Q: What surface of the target does this binder cover?

A: The target is a reverse transcriptase from Limnospira, possibly just one domain of it. The binder, a nanobody, covers a mostly helical surface where lysines and arginines surround a hydrophobic patch. All structures and effects on binding here come from computation, and none is measured.

Q: Here are the sequences, each numbered sequentially, with no antibody numbering scheme.

Target: MKGCKAHTEVIKGVIKQHKTAPQSALISKLNPSIKGWSNYYSGVVSSETFNKLDNIVWLMLRAWTVSRCRKVNYEKLGNYFQQGTVKLSNGKERHESWLFKTKDGFQLWKHN

Starting binder: EVQLVESGGGLVQAGGSLRLSCVASGITLENGLLAWYRQPPGNERDWVATIDDDDEDYADSVKGRFTVSRDNAKNTLYLQMNSLEPEDTATYYCWDPDNDIWGQGTLVTVSS

In silico complex, binder last:
Amino acid sequence: MKGCKAHTEVIKGVIKQHKTAPQSALISKLNPSIKGWSNYYSGVVSSETFNKLDNIVWLMLRAWTVSRCRKVNYEKLGNYFQQGTVKLSNGKERHESWLFKTKDGFQLWKHN
Amino acid sequence: EVQLVESGGGLVQAGGSLRLSCVASGITLENGLLAWYRQPPGNERDWVATIDDDDEDYADSVKGRFTVSRDNAKNTLYLQMNSLEPEDTATYYCWDPDNDIWGQGTLVTVSS
């Protein structure tokens, strides 16, 4: 799907431009793109496709995080990624194996 | 036509080494996000390693034993697997998320 490839290229570009930026700055730049794309395509893109996009984002964010954590003992993946519960549009809760968020709760939007 | 073809799998004794190759045709691999996954018998496909430009990332279970690399001149992604364990037995796949293409897989069997 042409829209998915263009979207992931935008996300990749933002991540590459933020290699030394704080996590909150990266989230701030990514969230509008992810929210906008997900809302625009919500009627035509399957849940499976949204999960694939979230997996691609996960791979890229892990690489970004690992490159930062190499030097500092207390900088661990757990400082950037947590498991947790999110609230779905129908009011139900879902456990997520990964959330990318700051200590004070500023959280990256997921496509699904 | 775009293809990814894995090779280098086989039967190896525990403690041994193998080098897997993933050769691309119809696309270039030189600046893409690429990943290795594996599917153990009877299980789901698990992430193993990622390369994005020069950044490498590894699952905890393979860290220090496996090395991912890319040879742009040969349009080939590699996975060097050392100190192999029976738990590494799986079909190994390369994935190009940008083109949403998987290889056919190469079987690695590690005997005790």

How do they meet?

A: The binder's Leu33, Trp47, Trp95 and Pro97 cover the patch formed by the target's Ile56, Trp58, Leu59 and Met60. Around it, binder aspartates in CDR2 and CDR3 pair with the target's Lys12, Lys16, Lys19, Lys52 and Arg62.

Q: The first variant is Glu30→Asp + Asp52→Tyr. The binder's Glu30, in CDR1, has no steady contact, and Asp52, in CDR2, grazes the target's Lys16. Is the prediction stronger, weaker or unchanged binding?

A: Stronger, and this becomes the baseline. Tyr52 packs against the target's Lys12, Met60 and Ala63, while the binder's Trp95 gains contact with the target's Lys52. Asp30 still has no partner, so the ring's added packing is the likelier cause, though the replacements are not separated.

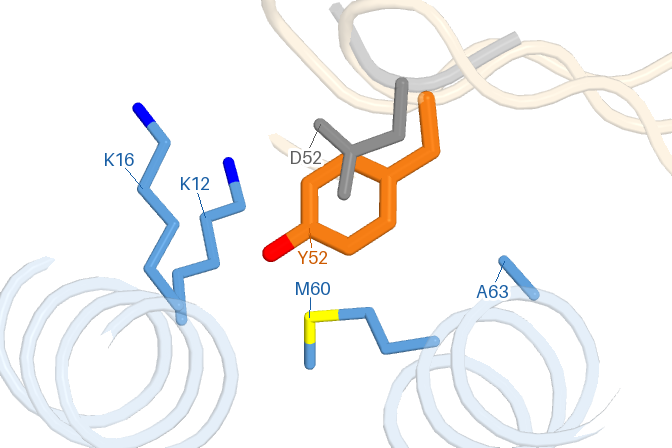
Asp52→Tyr beside the target's Lys12, Lys16, Met60 and Ala63, with the old side chain gray, the new one orange and target residues blue. The close-ups each come from a single predicted structure, whose polar contacts are dashed; only those that persist from model to model count as bonds in the text.

Q: Take Tyr52→Thr + Asp100→Tyr. Tyr52 has that new packing, and Asp100, in CDR3, forms a salt bridge with the target's Lys52. What happens to the predicted strength of the complex?

A: It drops sharply, and no reliable binding arrangement emerges. Losing the ring, the charge pair or both could be responsible.

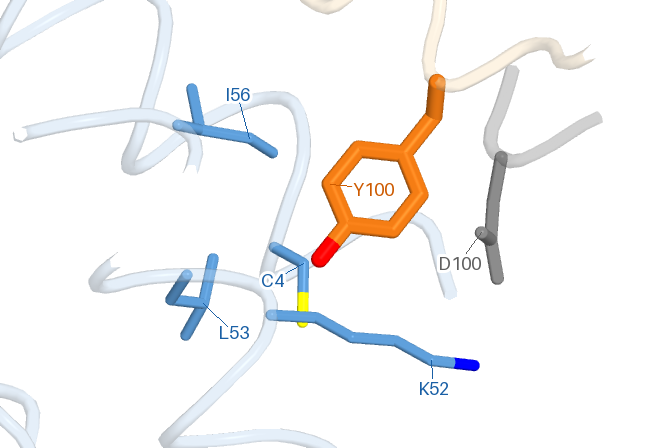
Asp100→Tyr with the target's Cys4, Lys52, Leu53 and Ile56.

Q: In CDR2, the binder's Asp55 only brushes the target's Ala63, Ser67 and Arg70. Is Asp55→Ile likely to make it stickier?

A: Yes, it is predicted to be stickier, and Ile55 joins the baseline. It packs against the target's Ala63, Val66 and Ser67, and the binder's Asp57 gains contact with Val66. This small, uncharged stretch of helix probably suits a hydrocarbon better than a carboxylate, which prefers water.

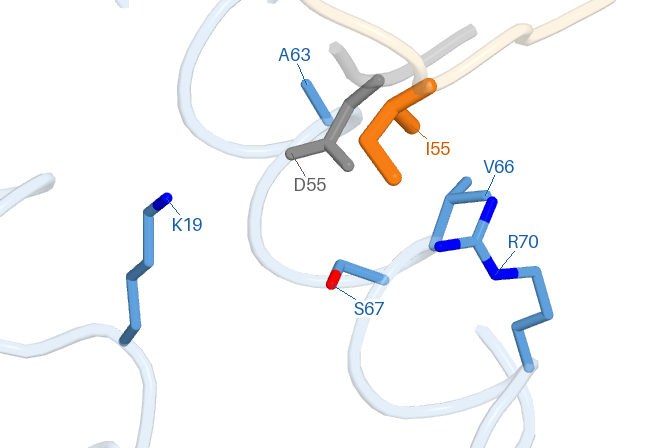
Asp55→Ile with the target's Lys19, Ala63, Val66, Ser67 and Arg70.

Q: In CDR3, Pro97 rests on the target's Ile56, and Asn99 just reaches its Lys5. Does Pro97→Phe + Asn99→Arg sort as stronger, weaker or unchanged?

A: Much weaker in the prediction, with no dependable placement of the binder. Proline may shape the loop, and arginine may be repelled by nearby lysines, but the pair leaves the cause open.

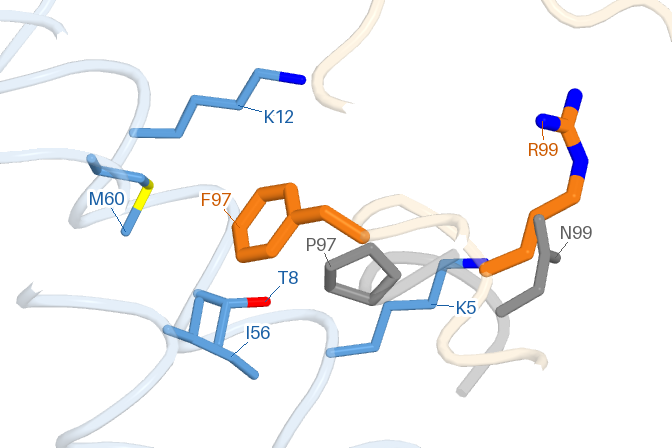
Pro97→Phe + Asn99→Arg with the target's Lys5, Thr8, Lys12, Ile56 and Met60.

Q: Tyr58, in the binder's CDR2, makes a backbone hydrogen bond to the target's Arg62. What does Tyr58→Ile do to the complex?

A: Nothing notable to its computed strength, so the baseline stays. Ile58 only skims Arg62, suggesting that neither the ring nor that bond contributes much.

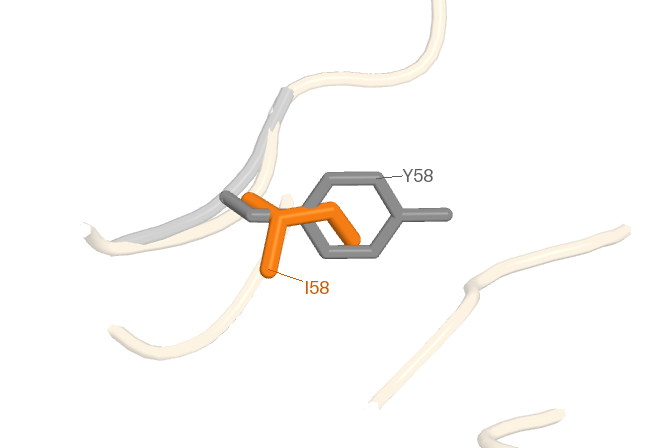
Tyr58→Ile, with no target residue close enough to draw.

Q: The binder's Asp57 lies against the target's Arg62 and Val66, forming a salt bridge with Arg62, while Asp100 pairs with the target's Lys52. Is Asp57→Trp + Asp100→Glu likely to be stickier?

A: No, it is expected to be far less sticky, and its position on the target is uncertain. Tryptophan replaces a charge with bulk, plausibly a greater disruption than glutamate's extra length, but neither is tested alone.

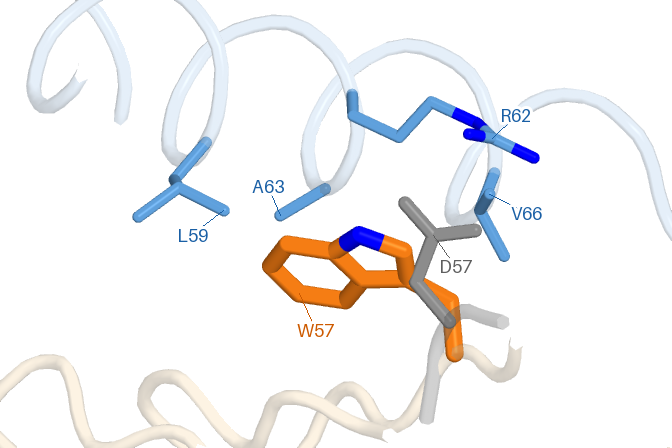
Asp57→Trp with the target's Leu59, Arg62, Ala63 and Val66.

Q: Consider Ile55→Asp + Asp57→Leu. Ile55 covers the target's Ala63, Val66 and Ser67, and Asp57 pairs with its Arg62. Stronger, weaker or no change?

A: Predicted binding is much weaker, with no trustworthy model of the complex. Leucine cannot form the salt bridge, and the isoleucine's packing goes too, so both may contribute.

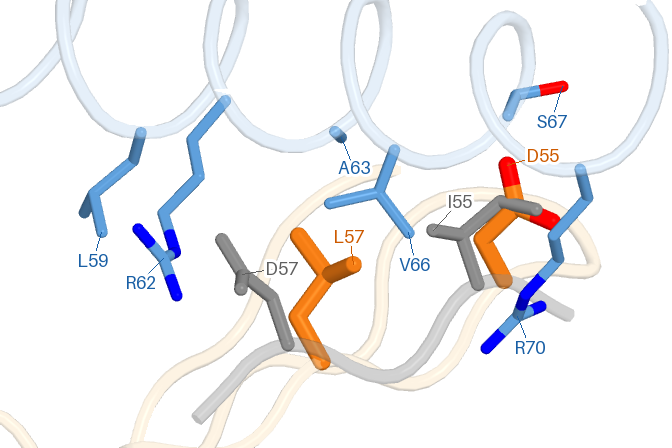
Ile55→Asp + Asp57→Leu with the target's Leu59, Arg62, Ala63, Val66, Ser67 and Arg70.

Q: Asp30→Glu + Ile55→Asp restores starting residues. Asp30 has no steady partner, and Ile55 sits on the target's helix around Val66. How does the complex's strength respond?

A: It is modelled as weaker. Glu30 makes no steady contact, and Asp55 forms a salt bridge with the target's Arg70, which apparently does not repay the lost packing. The drop is milder than with Ile55→Asp + Asp57→Leu, hinting that Asp57 matters.

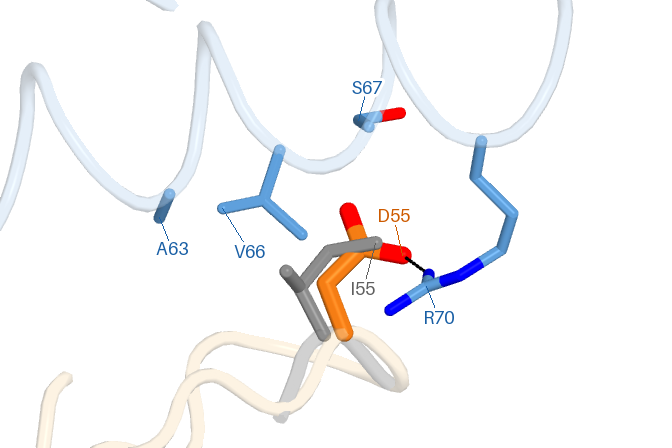
Ile55→Asp with the target's Ala63, Val66, Ser67 and Arg70.

Q: Would Ile55→Leu, at that same contact with the target's Ala63, Val66 and Ser67, make the binder stickier?

A: No, the prediction is less sticky. Leu55 keeps Ala63 and Ser67 but misses Val66, and the binder's Trp95 loses contact with the target's Ile56. These side chains are isomers, so shape is the likely difference: isoleucine branches nearer the backbone.

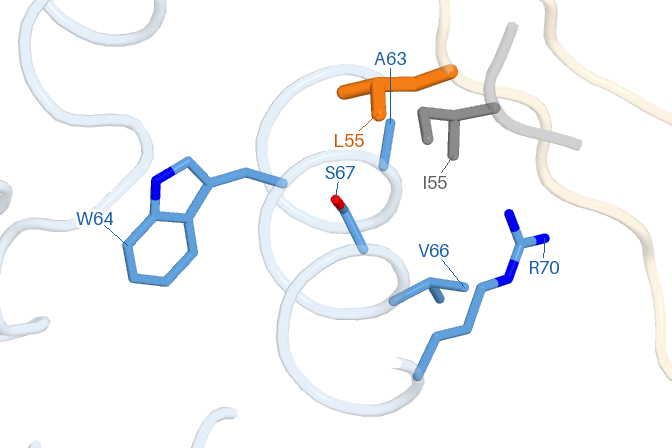
Ile55→Leu with the target's Ala63, Trp64, Val66, Ser67 and Arg70.

Q: The binder's Glu56, in CDR2, hardly touches the target's Val66. Does Glu56→Ile count as stronger, weaker or unchanged?

A: Essentially unchanged in the prediction, and it is not kept. The new isoleucine also just grazes Val66, and the binder's Tyr58 loses its backbone bond to the target's Arg62. The position seems too peripheral for a hydrophobic group to help.

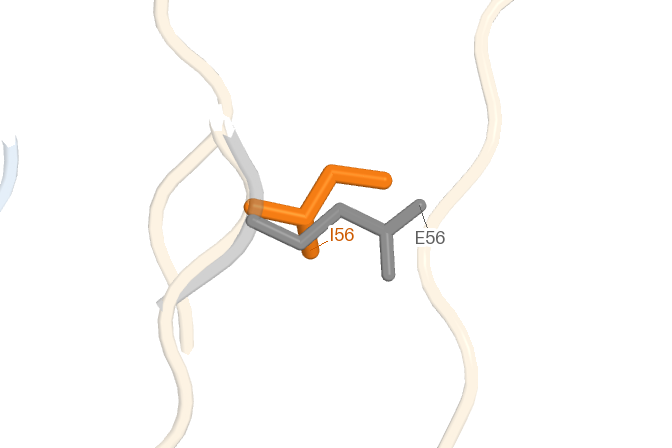
Glu56→Ile, with no target residue near enough to show.

Q: What does Tyr58→Glu do to the complex, given the tyrosine's backbone bond to the target's Arg62?

A: Computed strength hardly moves, and Tyr58 stays. Glu58 only brushes Arg62, without forming a salt bridge, and the binder's Trp95 loses contact with the target's Leu59. As with isoleucine here, the side chain seems to matter little.

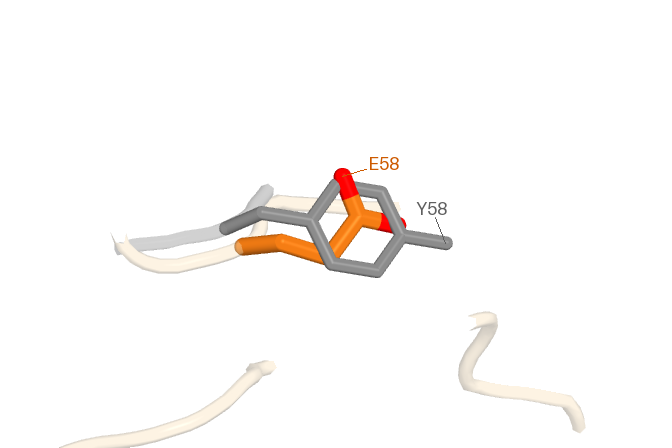
Tyr58→Glu, with no target residue within drawing range.

Q: Is Ile55→Thr likely to be stickier, where isoleucine meets the target's Ala63, Val66 and Ser67?

A: No, predicted binding is about the same, and Ile55 remains. Thr55 keeps those contacts. Threonine shares isoleucine's branching at the beta carbon, which leucine and aspartate lack, so that shape may count for more than hydrophobicity alone.

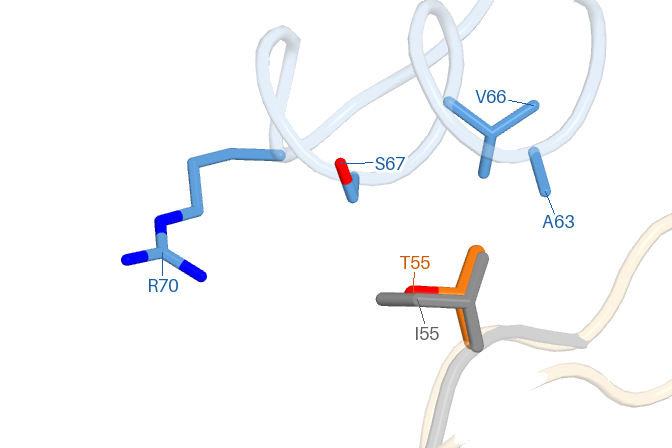
Ile55→Thr with the target's Ala63, Val66, Ser67 and Arg70.

Q: In CDR2, Asp53 lightly touches the target's Lys19, and Asp54 its Arg70. Is Asp53→Phe + Asp54→Asn stronger, weaker or unchanged?

A: Weaker, by prediction. Neither new residue holds a steady contact, and the binder's Asp57 slips off the target's Val66. The aspartates may offer loose attraction to this positive surface or help shape the loop.

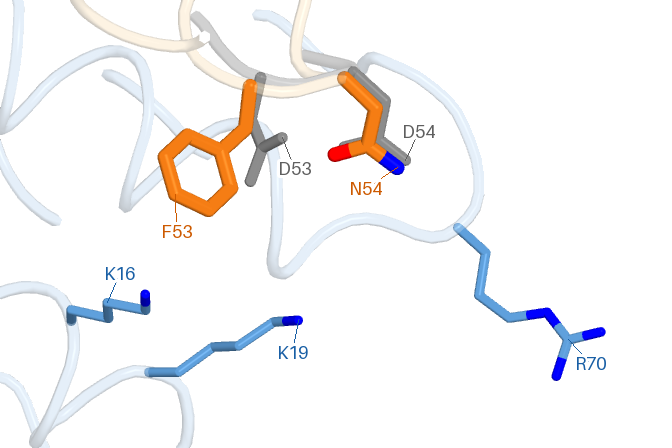
Asp53→Phe + Asp54→Asn with the target's Lys16, Lys19 and Arg70.

Q: Trp95, in CDR3, covers the target's Lys52, Ile56 and Leu59, and Ile55 packs around its Val66. What does Ile55→Asp + Trp95→Asp do to the complex?

A: It greatly weakens the modelled binding. Asp95 has no steady contact, while Asp55 pairs with the target's Lys19. Elsewhere, the binder's Leu33 meets the target's Met60, Tyr52 hydrogen-bonds to the backbone of Lys12, and Asp53 pairs with Lys16. These gains apparently cannot offset losing Ile55's packing and placing a charge by the hydrophobic patch.

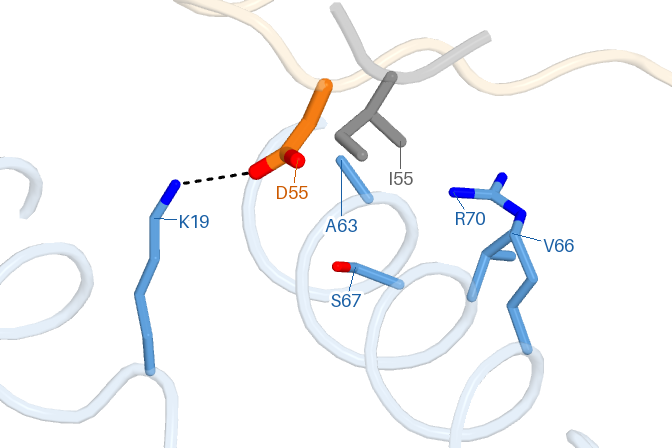
Ile55→Asp with the target's Lys19, Ala63, Val66, Ser67 and Arg70.

Q: Would Trp95→Gln alone, replacing the ring that lies on the target's Lys52, Ile56 and Leu59, be stickier?

A: No, it is expected to bind about equally well, and the baseline stays. Gln95 has no steady contact, but the binder's Asp53 pairs with the target's Lys16, and Asn99 hydrogen-bonds to its Lys5. These may compensate, and a neutral amide may be easier to accommodate here than aspartate.

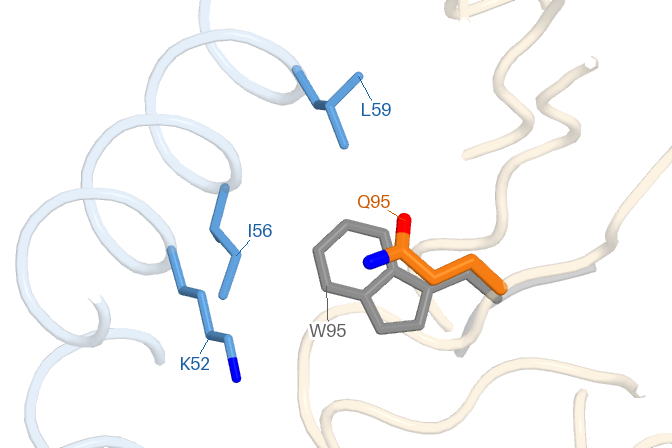
Trp95→Gln with the target's Lys52, Ile56 and Leu59.

Q: In the baseline, Tyr52 packs on the target's Lys12 and Ala63. Does Tyr52→Arg fall under stronger, weaker or unchanged?

A: Far weaker in the prediction, and the binder has no convincing placement. This single replacement shows that the position is sensitive, probably because arginine both removes the ring and brings positive charge beside Lys12.

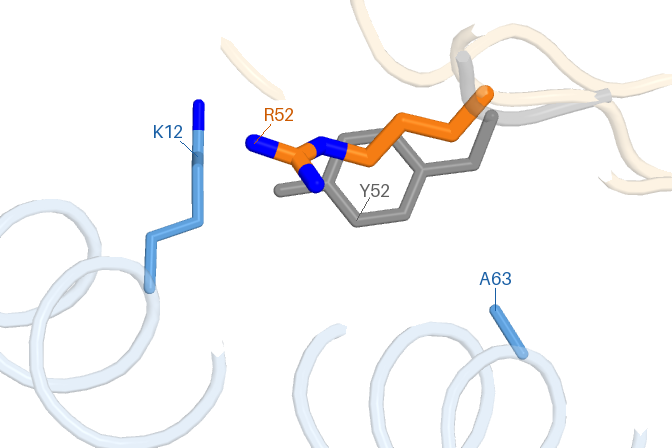
Tyr52→Arg laid onto the earlier design's pose, with the target's Lys12 and Ala63.

Q: Asp98, in CDR3, forms a salt bridge with the target's Lys12 but sits near its like-charged Glu9. How does Asp98→Glu affect the complex?

A: There is no notable predicted effect, so Asp98 stays. Glu98 keeps both interactions and also packs on Lys12. The binder's Leu33, Asp53 and Asn99 gain contacts with the target's Met60, Lys16 and Lys5, respectively. The contacts do not explain why these additions bring no benefit.

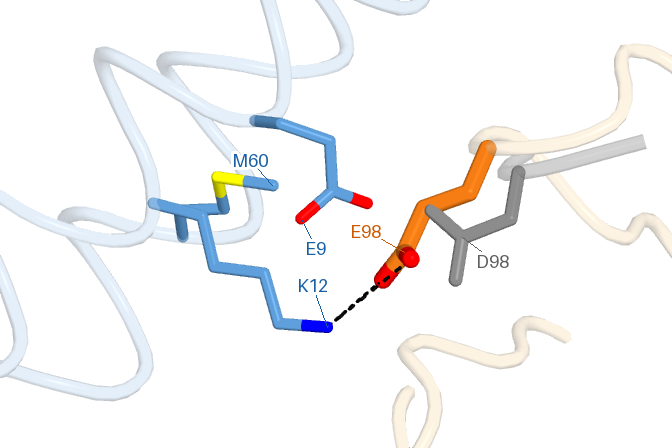
Asp98→Glu with the target's Glu9, Lys12 and Met60.

Q: With Ile55 packed around the target's Val66 and Asp57 paired with its Arg62, is Ile55→Glu + Asp57→Leu likely to be stickier?

A: No, it is predicted to be much less sticky, with no reliable arrangement. An acid at position 55 apparently cannot stand in for the one at 57. Every variant lacking Asp57 fares badly, though each carries another replacement.

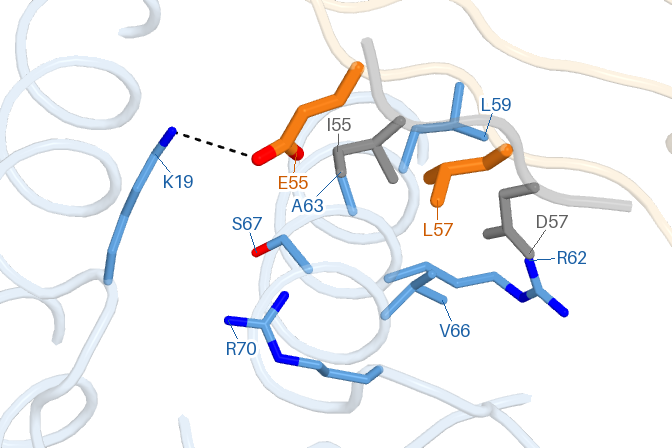
Ile55→Glu + Asp57→Leu with the target's Lys19, Leu59, Arg62, Ala63, Val66, Ser67 and Arg70.

Q: Which design is best overall?

A: The one carrying Glu30→Asp + Asp52→Tyr + Asp55→Ile. It is predicted to bind far better than the start, with moderate confidence in its interface.

Final binder: EVQLVESGGGLVQAGGSLRLSCVASGITLDNGLLAWYRQPPGNERDWVATIYDDIEDYADSVKGRFTVSRDNAKNTLYLQMNSLEPEDTATYYCWDPDNDIWGQGTLVTVSS

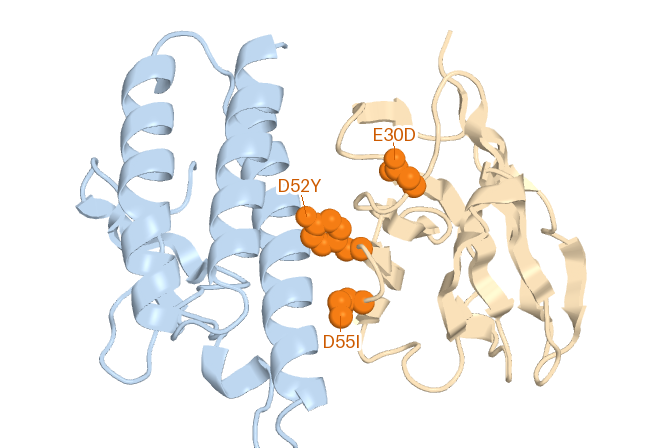
The final complex, with the target pale blue, the binder pale orange and side chains that differ from the start as orange spheres.

Q: What does this target want from a binder?

A: The predictions favor close packing on its helices, with acidic residues facing the surrounding positive charges. That means tyrosine at binder position 52, against the target's Lys12 and Ala63, and a beta-branched residue, isoleucine or threonine, at 55, against Ala63, Val66 and Ser67.

They also favor keeping the binder's Asp57, Asp100, Pro97 and the Asp53 and Asp54 pair, although that evidence comes from combined replacements. Either acid serves at 98, opposite the target's Lys12. The binder's Leu33 and Trp47 cover the hydrophobic patch but are untested. Position 95 tolerates glutamine, and 56 and 58 accept the replacements tried.

The choices to avoid are arginine at 52, leucine or aspartate at 55 and, less certainly, aspartate at 95 or a hydrophobic residue in place of the salt bridge at 57.